The target is an HTH luxR-type domain-containing protein from Flammeovirga, or possibly one domain of it.

Target sequence: MRNKLATATDIELLQLLFEEENLSAFDEIYERYFERLFRYGNQILNNQQLSEDIIQEIFVTLWTKKDVLQITHLNAYLHQAVKFQTAKHFRKAVLTEEQLELAEKIFSQQNTDDLVIVNELTEEVNHLIATLPHRCKEVFQLSRFEHLSNQEIATKMNISIRTVETHISNALKFLKENISVTSMLLFYFLFL

Starting minibinder: SERRRRILRRLVSSPPGRNVLFIFLYLRFGDDLDKAEEAMNEVVRAVAGGDDEEIDRALRRAFR

The two are predicted to dock like this:
């Protein structure tokens, strides 16, 4: 039975899966996409076991949630699922199910121009920097825009090097805590 | 991919865009400022050189 479905289109396989719960169609989708998805996930994670686990989970989800999934492009769905699952394994992002659904909606809607993405990320970061306390902002700008060393900043502002380090640390902590979930997800989907 | 390189070039082309990239590298390296700065310098050099292979290599190191 495997050979009968090897020439079926993705659309035909999806119809068999969703309308008839056809196990052979499911197996053919797995065979067709496994190696490609594994390579893609492993490029992101550099971890063979974790990559295999993620692919298994994606296919379990495909089977168990076939009644609620609305898949129009199988290849895109599966690659987006890999991106999404790999993002969940980064320890810096604690994502609720609502945040994950929002990310999928944003990603699936997007024919978004690269320039728009860059501008949105840049505007957010600029806004957050502008809201830093005056001294903290000044130190951060000298460090990141003017490329002064901590000693050079300390001398220029007549403050201790420890105070410079504290301002930089506080600025980075503020940015980390205030960058939007949307911006974090866009970055992960683009680069991870 | 060409999209990733294109977005990277746009980010690196201005100080605000470089801050975006640096902050995400800082987050990526678990608050390790030195690793984030090293990765940032590598990416900036690759983009300045204009070689797609160098850019791809720098991206793989930064986001592997």
């Amino acid at each position: 039975m495997r050979n009968k479905l090897a020439t079926a289109t993705d659309i035909e396989l999806l119809q068999l899966l969703f309308e008839e719960e056809n196990l052979s169609a499911f197996d053919e989708i797995y065979e067709r996409y496994f190696e490609r998805l594994f390579r893609y996930g492993n490029q992101i994670l550099n971890n063979q076991q974790l990559s295999e686990d993620i692919i298994q989970e994606i296919f379990v989800t495909l089977w168990t949630k076939k009644d609620v999934l609305q898949i129009t492009h199988l290849n895109a769905y599966l690659h987006q699922a890999v991106k999404f699952q790999t993002a969940k394994h980064f320890r810096k992002a604690v994502l609720t199910e609502e945040q994950l659904e929002l990310a999928e909606k944003i990603f699936s809607q997007q024919n978004t121009d690269d320039l728009v993405i860059v501008n949105e990320l840049t505007e957010e970061v600029n806004h957050l920097i502008a809201t830093l306390p005056h001294r903290c902002k000044e130190v951060f700008q000298l460090s990141r825009f003017e490329h002064l060393s901590n000693q050079e900043i300390a001398t220029k502002m007549n403050i201790s090097i420890r105070t410079v380090e504290t301002h930089i640390s506080n600025a980075l902590k503020f940015l980390k805590e205030n960058i939007s979930v949307t911006s974090m997800l866009l970055f992960y989907f683009l680069f991870l | 991919s060409e999209r990733r390189r294109r977005i990277l070039r746009r980010l690196v082309s201005s100080p605000p865009g470089r801050n975006v990239l640096f902050i995400f590298l800082y987050l990526r390296f678990g608050d390790d400022l030195d690793k984030a700065e090293e990765a940032m310098n590598e990416v900036v050099r690759a983009v300045a050189g204009g070689d797609d292979e160098e850019i791809d290599r720098a991206l793989r190191r930064a986001f592997r």

All structures and binding effects described here were computed, and none was measured.

The first candidate combined R3→V, L11→S and F24→I, and its predicted affinity was much lower than that of the starting baseline. Binder R3 had formed a salt bridge with target D114, L11 had rested against target V118 and F191, and F24 against target I179, M184 and F187. The candidate could not be placed reliably on the target. Losing a charge and shrinking two hydrophobic side chains could each have hurt, so the mutations were dropped with no single culprit identified.

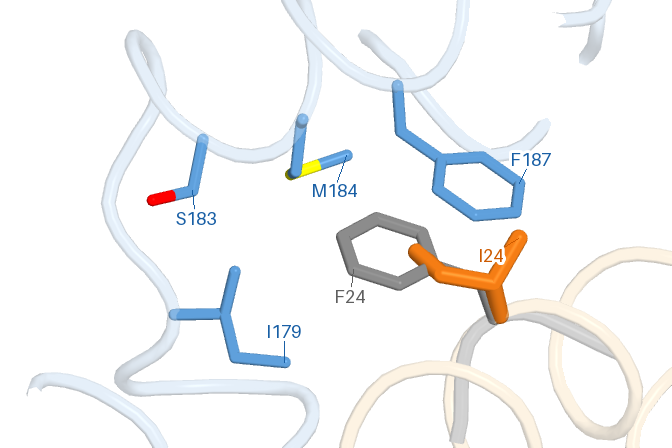
F24→I, overlaid on the earlier pose, with the old side chain in gray, the new one in orange and target I179, S183, M184 and F187 in blue. Throughout, dashed lines are the polar contacts of just the one model drawn; the discussion ignores those that don't recur across predictions.

R4→Q left predicted affinity about the same. In the binder's first helix, arginine had hydrogen-bonded to the backbone of target L190 and F191. Glutamine kept the bond to F191, suggesting that a neutral donor could serve here. The baseline retained R4.

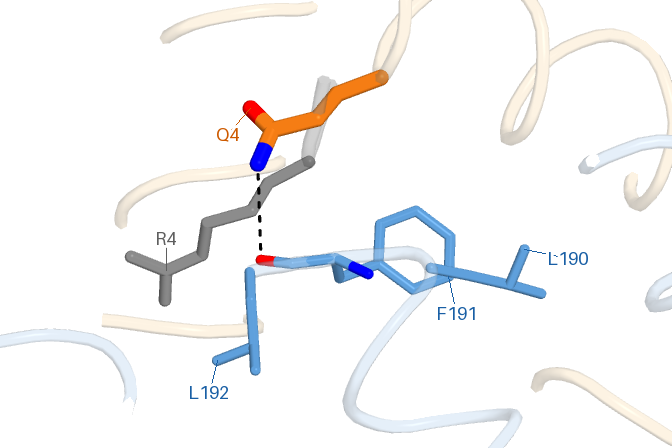
R4→Q beside target L190, F191 and L192.

Predicted affinity fell with R10→F, Y26→Q and R64→L together. Binder R10 had lain against target L115 and V118, and Y26 against target L172, while R64 only grazed the target. With no dependable pose for the candidate, the loss could not be traced to particular contacts, and the baseline stood.

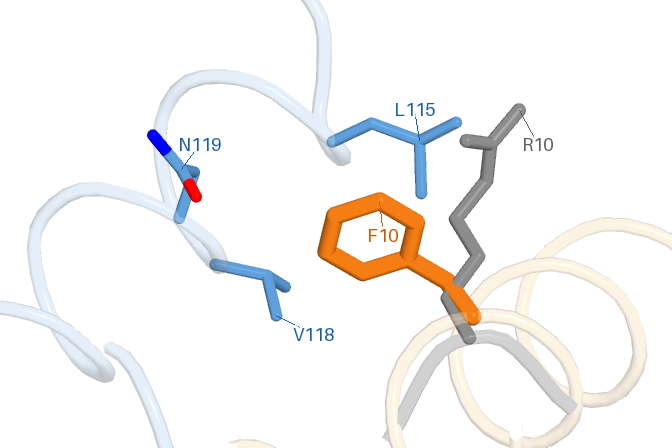
R10→F with target L115, V118 and N119.

The combination of I7→M, L11→I and F22→Y also lowered predicted affinity and was discarded. Binder I7 and L11 had shared target F191, while F22 met target R144 and L172. These are conservative substitutions, but altered branching or an added hydroxyl can disturb a close fit. The new pose was too uncertain to show whether that happened.

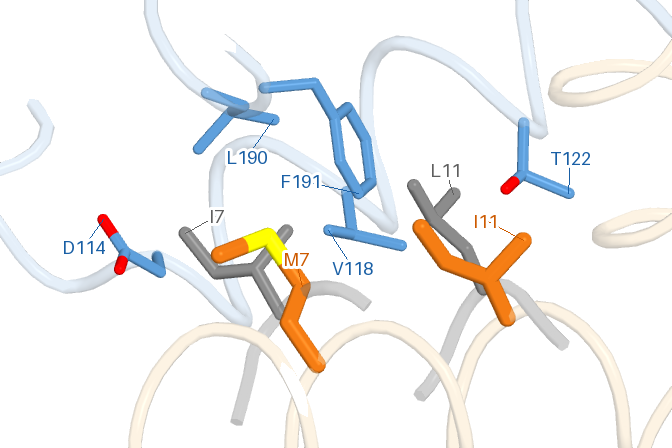
I7→M and L11→I among target D114, V118, T122, L190 and F191.

With L27→I, in the binder's second helix, predicted affinity rose. Leucine had leaned on target K176; isoleucine kept that contact and also reached target M184. Moving the branch closer to the backbone may have improved the hydrophobic fit. This candidate became the baseline.

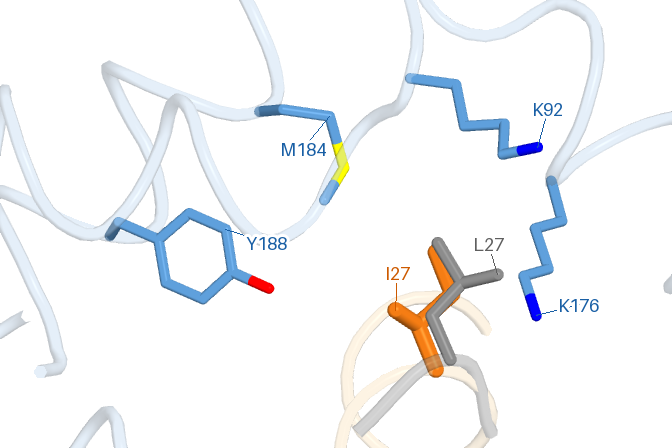
L27→I with target K92, K176, M184 and Y188.

P16→E made no appreciable difference to predicted affinity. Near the start of the second helix, glutamate touched target T122, N126 and F145 just as proline had, so the ring seemed dispensable. The baseline was unchanged.

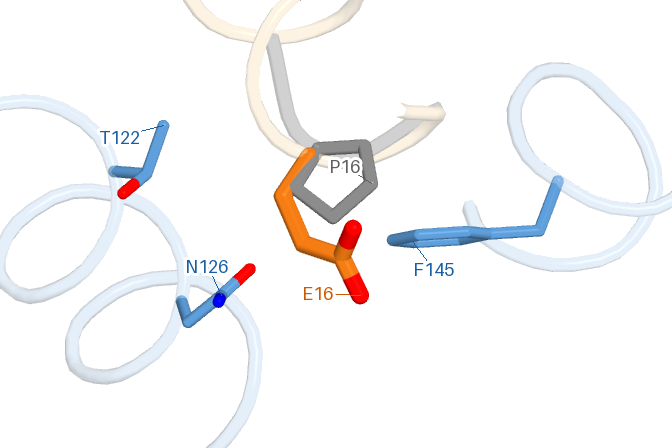
P16→E next to target T122, N126 and F145.

F63→W, in the binder's fourth helix, gave lower predicted affinity. Phenylalanine had nestled against target F187, F191 and L192. Tryptophan lost L192, and binder I7 lost touch with target F191. The larger ring may have fitted this hydrophobic cluster poorly, and F63 stayed.

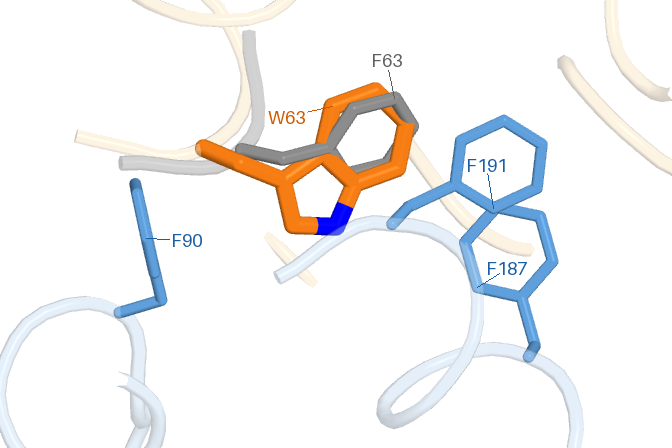
F63→W near target F90, F187 and F191, with the old binder overlaid on the new pose.

A candidate carrying P16→E, I23→L and M40→L had higher predicted affinity. Binder residue 23 kept target L175 and exchanged V125 for K176. L40 brushed target R144, where methionine had made no lasting contact, and binder Y26 gained target K173. Since P16→E alone had been neutral, one or both leucines probably helped, though neither was tested separately. All three mutations entered the baseline.

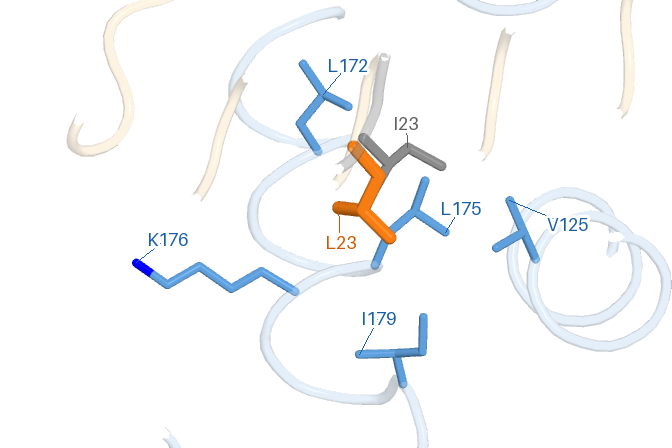
I23→L with target V125, L172, L175, K176 and I179.

Predicted affinity held roughly steady after E37→R, in the binder's third helix. The salt bridge to target R144 disappeared, and the new arginine only skimmed target N150 and I168. Binder N19 picked up a hydrogen bond to R144, which may have compensated. The baseline kept E37.

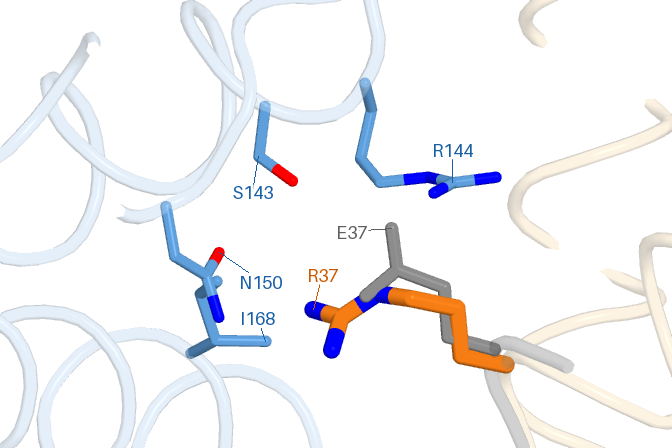
E37→R near target S143, R144, N150 and I168.

Y26→Q on its own sharply lowered predicted affinity. The binder's tyrosine had lain across target L172 and K173, whereas glutamine touched only L172. Binder E16 and L33 also lost contact with target F145 and I168, respectively. A broad ring can cover both a leucine and the hydrocarbon stem of a lysine, which a smaller, polar side chain probably could not. Y26 remained.

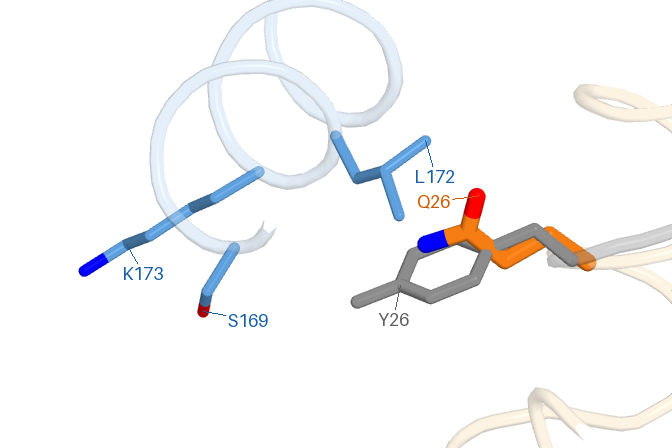
Y26→Q beside target S169, L172 and K173.

R6→N had little effect on predicted affinity. Arginine had paired with target D114, and the shorter asparagine found no stable partner. That salt bridge appeared expendable, perhaps because binder R3 could pair with the same aspartate. The mutation was not carried forward.

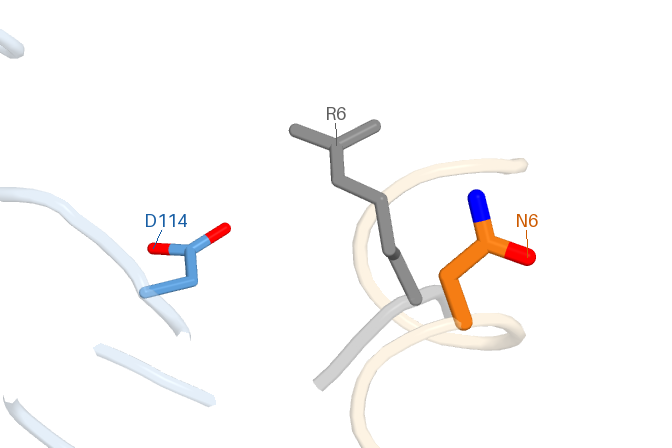
R6→N and target D114.

L11→F raised predicted affinity. Leucine had contacted target V118 and F191, and phenylalanine extended that reach to F187 and L190. Binder R3 and R4 also gained hydrogen bonds to the backbone of target L190 and F191, respectively, and binder V20 met target F187. The ring probably filled this hydrophobic patch more completely. The earlier candidates with serine or isoleucine here fit that reading, although both carried other mutations. F11 joined the baseline.

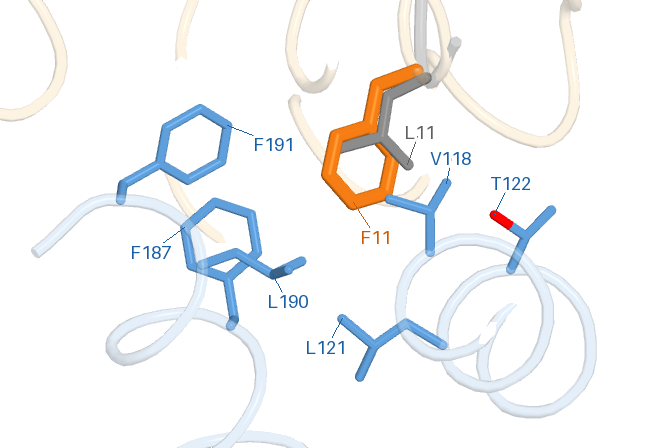
L11→F among target V118, L121, T122, F187, L190 and F191.

For Y26→R, predicted affinity was far lower, and the baseline stood. Tyrosine had covered target L172 and K173, but no trustworthy pose emerged with arginine. Replacing the ring with a flexible side chain, and putting a positive charge near a lysine, were plausible causes.

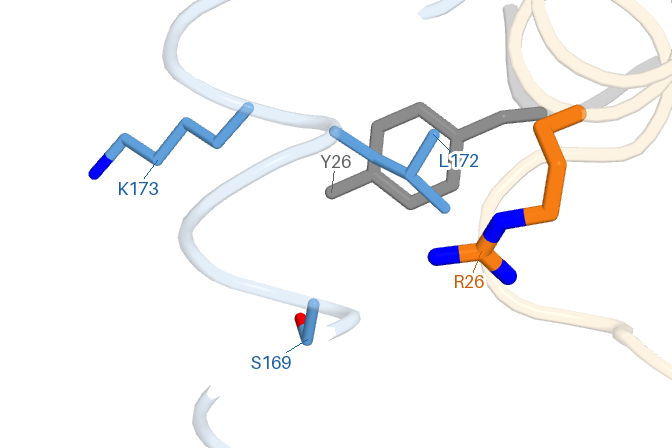
Y26→R with target S169, L172 and K173.

E16→H left predicted affinity essentially where it was, so E16 stayed. Both residues touched target N126 and F145 and made a backbone hydrogen bond with N126. Such a bond does not require a particular binder side chain, which may help explain the tolerance.

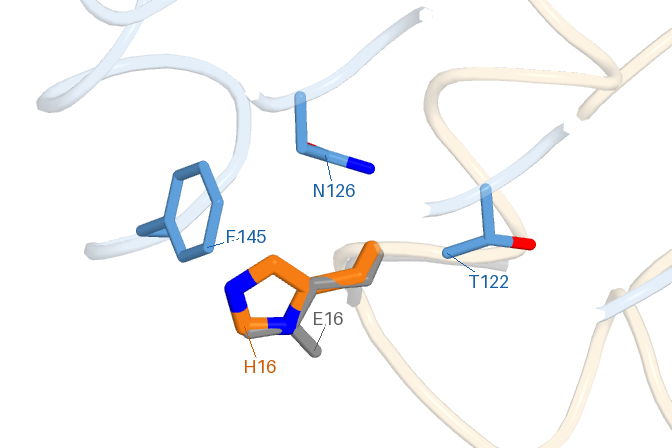
E16→H next to target T122, N126 and F145.

Y26→Q, now on the baseline containing F11, again gave much lower predicted affinity. Glutamine kept target L172 and lost K173, as before, while binder F11 slipped away from target F187 and L190. The improved first helix apparently could not make up for the missing tyrosine, and the mutation was dropped.

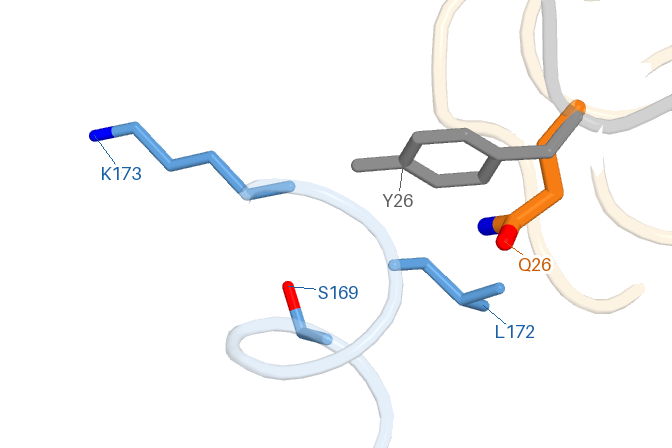
Y26→Q alongside target S169, L172 and K173.

Together, I7→M, E16→Y and N19→I lowered predicted affinity steeply. The new side chains touched more of the target: M7 added V118, Y16 added T122, and I19 added F140, R144 and F145. However, binder residues 16 and 19 lost their hydrogen bonds with target N126, the pose shifted, and binder R3 and R4 lost their bonds to the backbone of target L190 and F191. Extra hydrophobic contact seemingly did not repay those losses, though no one mutation could be blamed. None was kept.

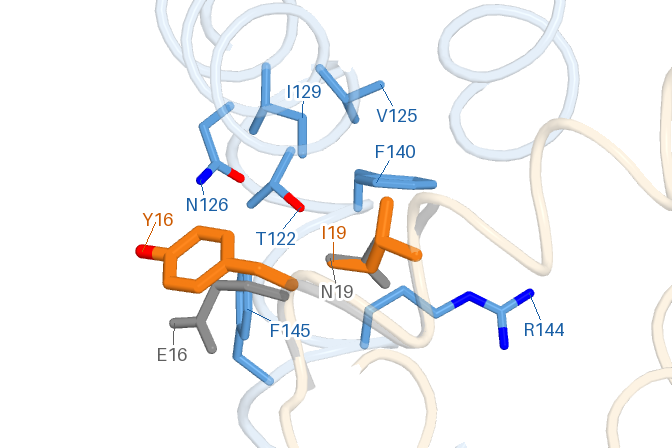
N19→I and E16→Y with target T122, V125, N126, I129, F140, R144 and F145, the old binder overlaid on the new pose.

The best design was therefore the baseline carrying L11→F, P16→E, I23→L, L27→I and M40→L. Its interface was modelled with confidence, and its predicted affinity was much higher than at the start.

Final minibinder: SERRRRILRRFVSSPEGRNVLFLFLYIRFGDDLDKAEEALNEVVRAVAGGDDEEIDRALRRAFR

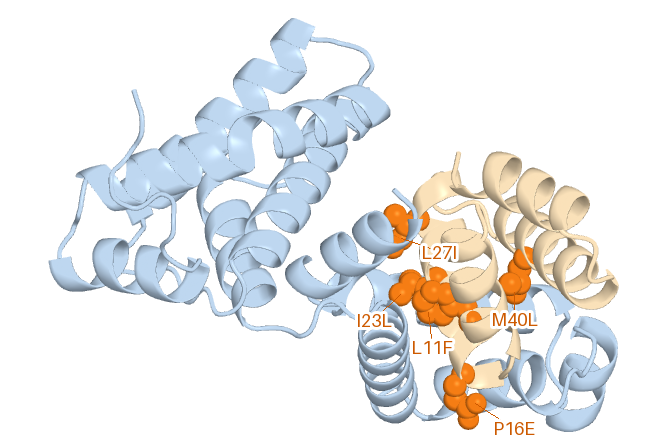
The whole final complex, with the target in pale blue, the binder in pale orange and side chains that differ from the start as orange spheres.

Overall, the predictions favored closely fitted hydrophobic side chains against the target's F187, L190 and F191. Binder I7, F11, V20, L21, F24, L59 and F63 covered that patch, with phenylalanine preferred to leucine at 11 and to tryptophan at 63. Along target L172 to K176, they favored tyrosine at binder position 26 and isoleucine at 27, with L23, supported only in combination, beside F22 in the same helix.

Among polar contacts, the best design kept hydrogen bonds from binder R3 and R4 to the target's C-terminal backbone, and from E16 and N19 to target N126. Position 16 accepted proline, glutamate or histidine, and the salt bridges from binder positions 6 and 37 could each be given up at little predicted cost. The predictions argued against glutamine or arginine at 26 and a bulkier ring at 63, and, more tentatively, against trading the hydrogen bonds around target N126 for hydrophobic bulk.